# Mutations in an antibody Fv directed at a WSD1-like domain

The target was an O-acyltransferase WSD1-like N-terminal domain-containing protein from Actinomycetota, possibly represented here by a single domain.

Target sequence: MPAERLTALDASFLYLEKPGVHMHVAGLSIFGPREDGTHLTYDDVERVVEARLRLAPRLRRKLLAVPGNISRPVWVDDDRFDLDFHLRRASVPSPGGRFELERAAGRVLSRPLDRTKPLWELYVFEDLAEDRTAVLLKLHHAMADGIGG

Starting Fv: VH: DVQLQESGPSLVKPSQTLSLTCSVTGDSIANNQNSWIRKFPGNRLEYMGYVDEDGLLNYNPSLKSRISITRDTSKNQYYLDLNSVTTEDTATYYCANLQKDYWGQGTLVTVSA VL: DIVLTQSPATLSVTPGNSVSLSCRASQSVLSHLHWYQQKSHESPRLLIKAASTLMSGIPSRFSGSGSGTDFTLSINSVETEDFGMYFCQQDRKTPFTFGGGTKLEIK

The target site combined an acidic patch (E46, D82, D84), a strand with accessible backbone (R89 to S91), and a hydrophobic surface (A90, V108, Y123, F125) near R107 and R111. Numbering is sequential along each chain, and binder residues are labelled heavy or light. All structures and binding effects, however plausible, were computed and not measured. Each variant was built on and compared with the best design so far, called the template.

## Heavy D54H + light K93Y

Heavy D54 formed a salt bridge with target R111, and light K93 formed another with target E46. Together, the mutations were predicted to be detrimental to binding. No reliable pose emerged. Loss of either charge pair could have been responsible.

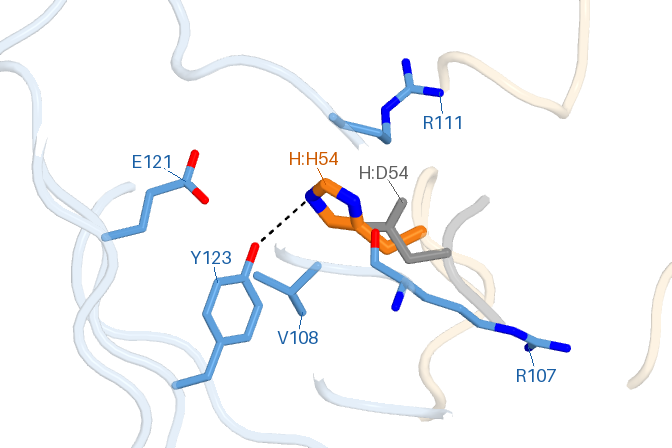
Heavy D54H near target R107, V108 and R111, with the old side chain gray, the new one orange and target residues blue. In every panel, a dashed line is a polar contact in that particular model; only those that persist from model to model count as bonds in the text.

## Heavy L57K + light K93L

Heavy L57 hydrogen-bonded backbone to backbone with target S91 and rested against S91 and V92, while light K93 paired with target E46. The modelled complex was likely looser than the template's. Its geometry was uncertain, and the effects of altered packing and lost charge could not be separated.

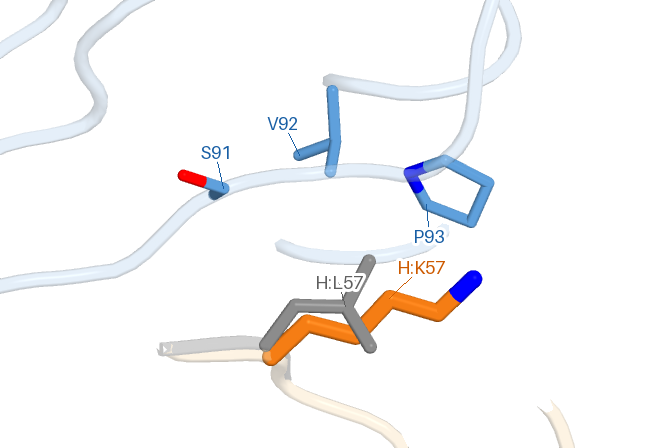
Heavy L57K, superimposed on the template's pose, beside target S91, V92 and P93.

## Heavy L57E

This mutation placed a carboxylate where leucine had contacted target S91 and V92. Predicted binding deteriorated. The variant could not be placed with confidence, but a charged group probably suited this largely nonpolar stretch poorly.

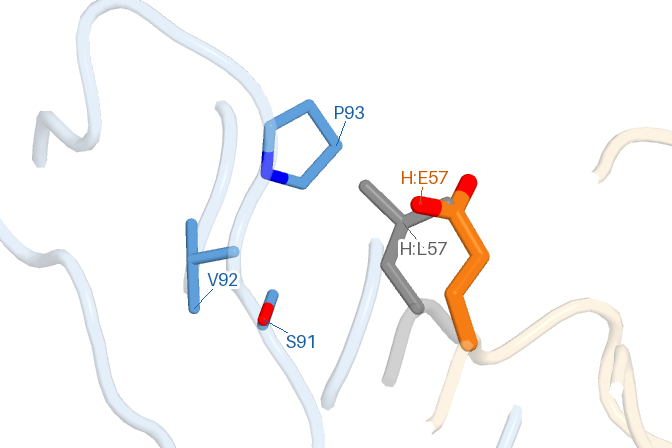
Heavy L57E beside target S91, V92 and P93.

## Light R92Y

Light R92 formed salt bridges with target D82 and D84. With tyrosine, computed binding was worse than the template's. The new contacts were unresolved, although a bulky neutral ring was plausibly a poor partner for the two carboxylates.

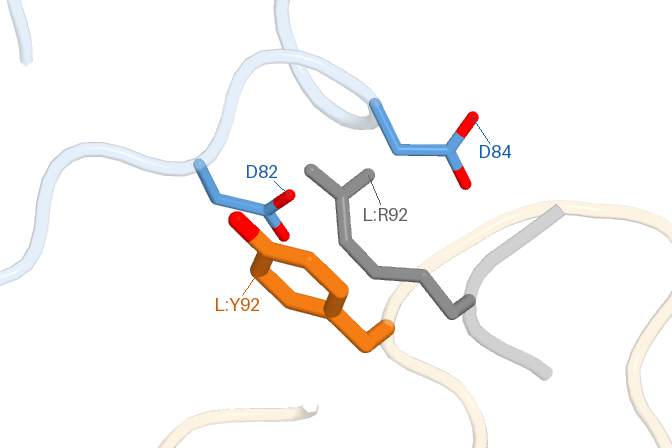
Light R92Y beside target D82 and D84.

## Heavy G55P

Heavy G55, in CDR-H2, only grazed target R107. Proline appeared to hurt binding in the prediction. No dependable pose was obtained, but proline's restricted backbone may have distorted the loop between the contact residues heavy D54 and L56.

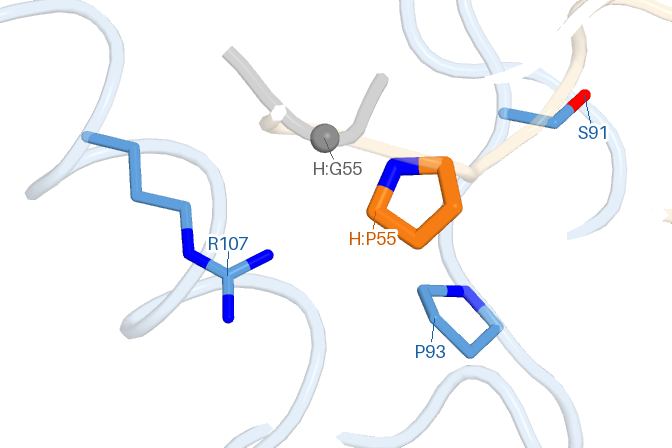
Heavy G55P, superimposed on the template's pose, near target S91, P93 and R107.

## Light P95K

Light P95, in CDR-L3, had no consistent target contact. Once lysine replaced it, the predicted interaction was greatly strengthened, and this variant became the template.

The lysine packed against target R89 despite their like charges. Heavy D54 gained packing with target R107, as did light K93 with target E46, while heavy N58 lost its hydrogen bond to the target R89 backbone. Added packing, perhaps aided by a less constrained loop, apparently outweighed these costs.

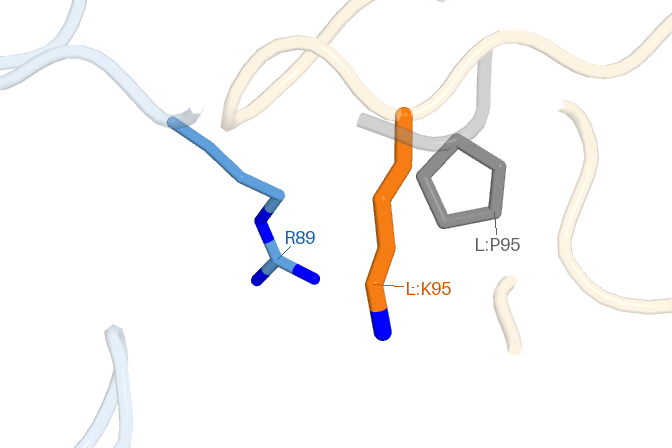
Light P95K beside target R89.

## Heavy N31D

Heavy N31, in CDR-H1, did not steadily engage the target. Aspartate was predicted to benefit binding and was carried forward. It made no stable contact either, but light H32 and R92 gained packing with target D84, and light K93 gained a backbone hydrogen bond to target R89. Local contacts did not explain the improvement.

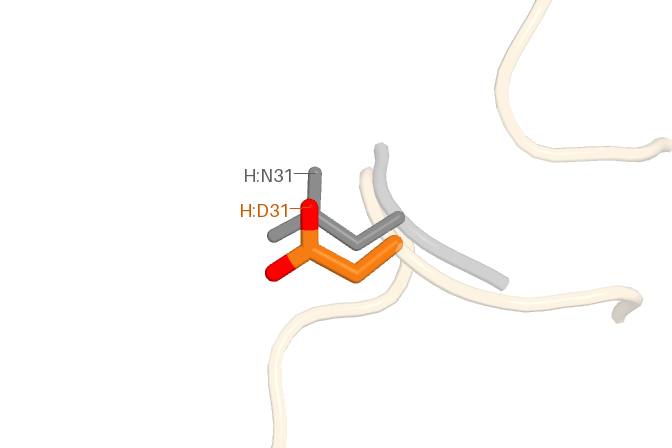
Heavy N31D, with no target residue near enough to be drawn.

## Heavy D54P + light K95H

Heavy D54 lay against target R107, V108 and R111, forming a salt bridge with the last, and light K95 lay against target R89. The modelled complex was likely much looser than the template's.

Proline kept the packing but not the salt bridge, and histidine made no lasting contact. Light H32 also lost packing with target D84, and light K93 with target Y42 and E46. Either mutation could have driven the decline.

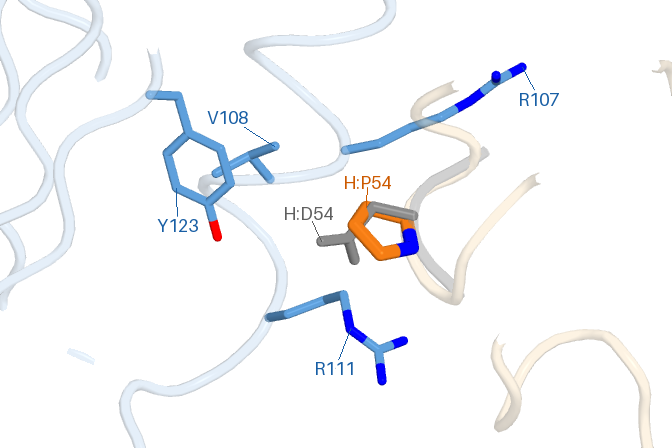
Heavy D54P beside target R107, V108, R111 and Y123.

## Light S31D + light R92H

Light S31 had no regular target contact, whereas light R92 by then formed salt bridges with target E46 and D84. Predicted binding improved, and both mutations entered the template.

Histidine hydrogen-bonded to and packed against target D84, the new aspartate found no steady partner, and heavy L56 lost contact with target A104. A compact hydrogen-bond donor may have fitted well beside target D84, but neither mutation was tested alone.

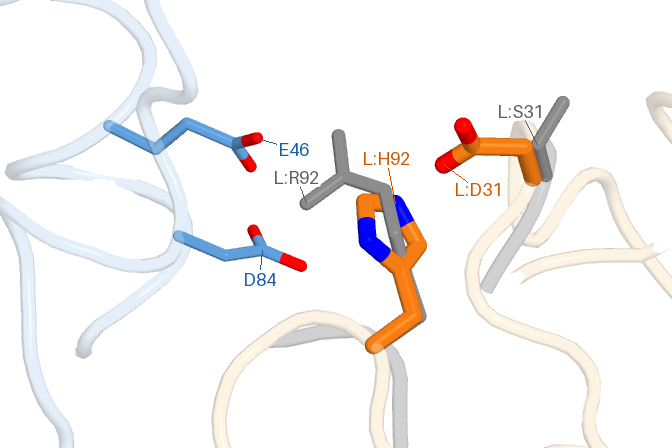
Light S31D + light R92H, shown with target E46 and D84.

## Light H32L

Light H32, in CDR-L1, hydrogen-bonded to target D82 and D84. With leucine, computed binding was far worse than the template's. Packing against target D84 survived but both bonds disappeared, suggesting that these carboxylates needed a polar partner.

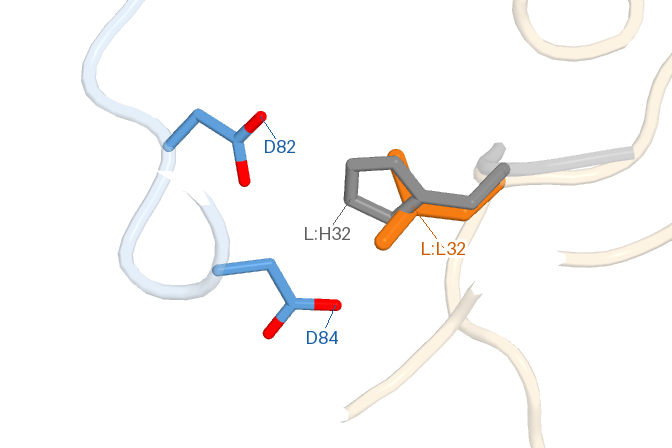
Light H32L beside target D82 and D84.

## Light K93D

Light K93 packed against target Y42 and E46, formed a salt bridge with the latter, and made backbone hydrogen bonds to target D84 and R89. Aspartate appeared to hurt predicted binding severely. The pose was uncertain, but a short acidic side chain would forfeit the salt bridge and probably repel the acidic patch.

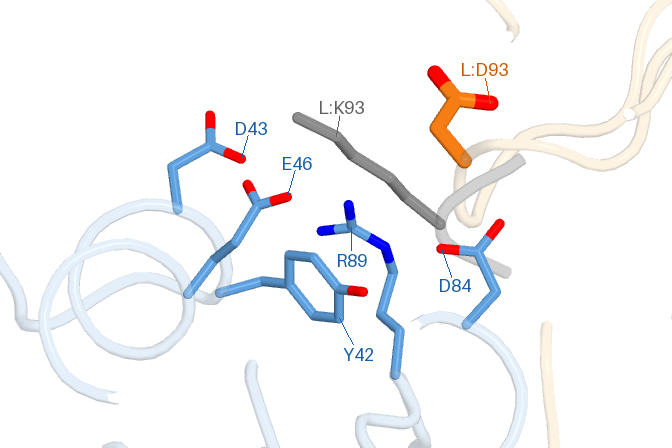
Light K93D, superimposed on the template's pose, near target Y42, E46, D84 and R89.

## Light K93L

Leucine replaced the same lysine, the partner of target Y42 and E46. The modelled interaction was greatly undermined. Packing with target Y42 and both backbone bonds remained, but contact with target E46 vanished, as did the bond from light T94 to target R89. Hydrophobic contact apparently could not substitute for the positive charge.

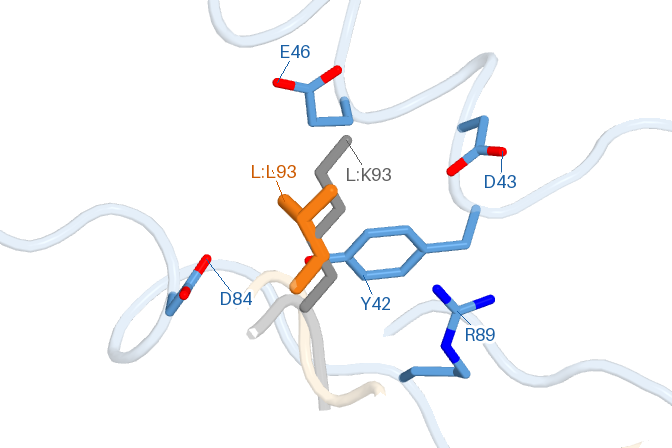
Light K93L near target Y42, E46, D84 and R89.

## Heavy N58I

Heavy N58 made only marginal contact with target R89 in this template. Isoleucine was predicted to be strongly detrimental. It had no steady contact, light H92 lost packing with target D84, and light T94 lost its bond to target R89. Heavy R71 also ceased to lie near the like-charged target R107. These scattered changes suggested a shift in how the Fv was seated.

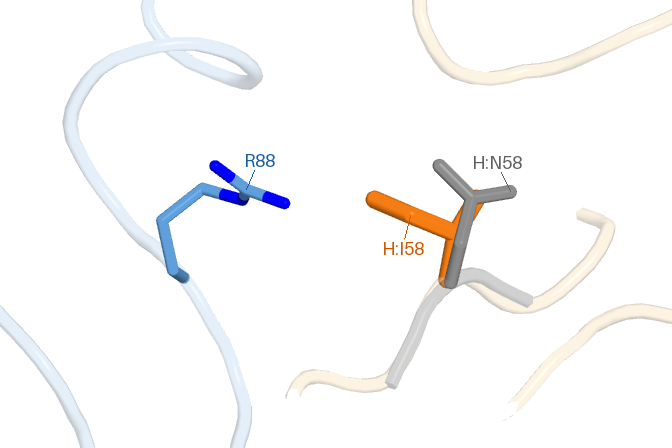
Heavy N58I near target R88, with the previous binder superimposed on the new pose.

## Light T94D

Light T94 packed against target R89 and hydrogen-bonded to its backbone. With aspartate, the modelled complex was likely about as tight as before, and the template was kept. Both contacts persisted, although light H92 lost packing with target D84. Either small polar residue seemed adequate, and the added charge produced no salt bridge.

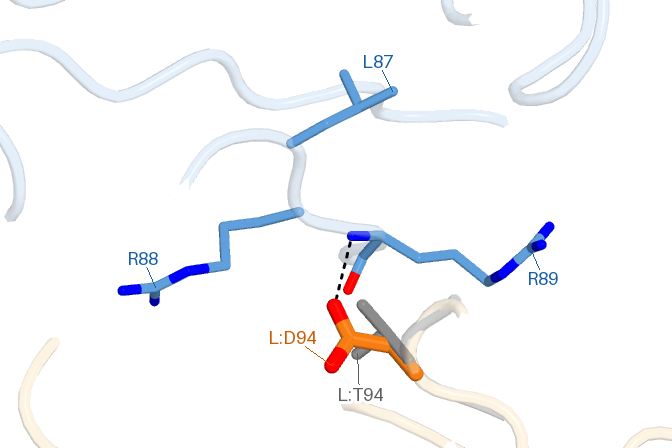
Light T94D beside target L87, R88 and R89.

## Light H32K

Lysine replaced the histidine that hydrogen-bonded to target D82 and D84. Predicted binding held roughly steady, and the template was unchanged. Lysine formed salt bridges with both carboxylates, while neither it nor light H92 packed against target D84. Unlike leucine, it supplied a polar partner, which probably explained its tolerance.

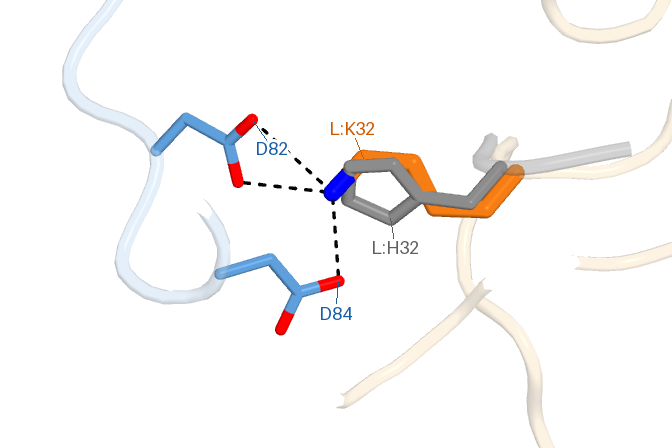
Light H32K beside target D82 and D84.

## Heavy L57I

Heavy L57 now rested against target S91 and P93 and retained its backbone bond to S91. With isoleucine, computed binding was worse than the template's. Those contacts all persisted, and only the packing of light H92 against target D84 was lost. Branching nearer the backbone may have been unfavorable, but the local contacts offered no explanation.

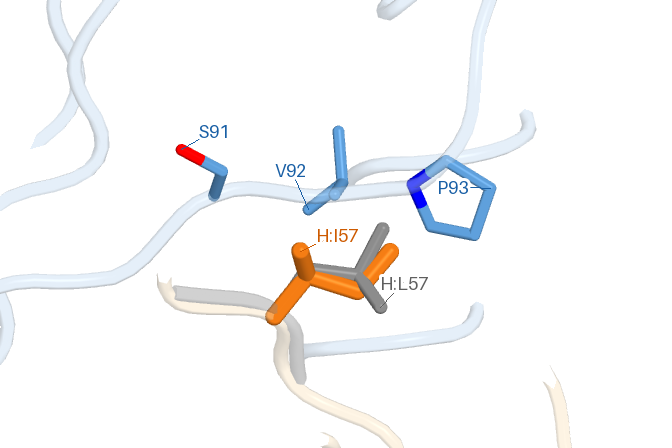
Heavy L57I beside target S91, V92 and P93.

## Light H92N

Light H92 both packed against and hydrogen-bonded to target D84. Once asparagine was introduced, the predicted interaction was weakened. The new side chain scarcely reached target D84, and light T94 lost its bond to target R89. Asparagine was perhaps too small to replace the imidazole ring.

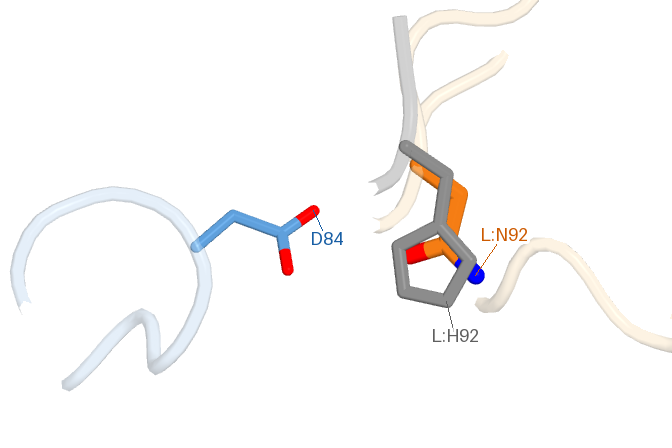
Light H92N beside target D84.

## Final design and target preferences

The best design carried heavy N31D + light S31D + light R92H + light P95K. It was predicted to bind far better than the starting Fv, through a confidently modelled interface.

Final Fv: VH: DVQLQESGPSLVKPSQTLSLTCSVTGDSIADNQNSWIRKFPGNRLEYMGYVDEDGLLNYNPSLKSRISITRDTSKNQYYLDLNSVTTEDTATYYCANLQKDYWGQGTLVTVSA VL: DIVLTQSPATLSVTPGNSVSLSCRASQSVLDHLHWYQQKSHESPRLLIKAASTLMSGIPSRFSGSGSGTDFTLSINSVETEDFGMYFCQQDHKTKFTFGGGTKLEIK

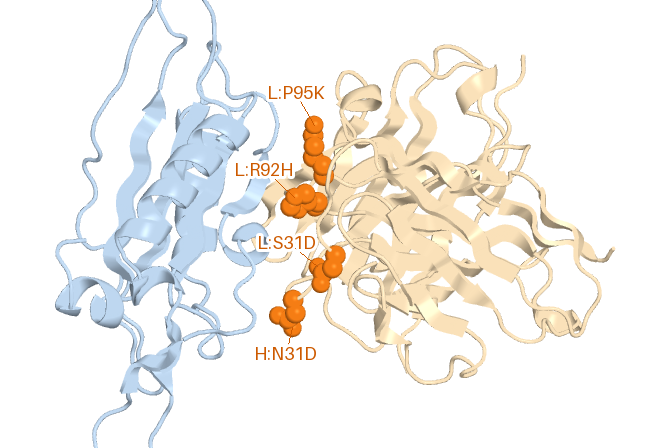
The final complex, with the target pale blue, the binder pale orange and side chains differing from the start as orange spheres.

At the acidic patch, the predictions favored cations and hydrogen-bond donors: light K93 for target E46, histidine or lysine at light 32 for target D82 and D84, and light H92 for target D84. Beside target R89, they favored threonine or aspartate at light 94 and, strongly, lysine over proline at light 95.

In the favored heavy chain, D54 paired with target R111 and L57 lay along the target strand, while N58 mattered despite minimal contact. Heavy L56 covered the hydrophobic surface and heavy K64 paired with target D127, although neither was varied. Aspartates at heavy 31 and light 31 were retained without steady contacts, and only the former was shown to help predicted binding alone.

The predictions disfavored leucine at light 32 or 93, charge reversal at light 93, tyrosine or asparagine at light 92, proline at heavy 55, glutamate at heavy 57, and isoleucine at heavy 57 or 58.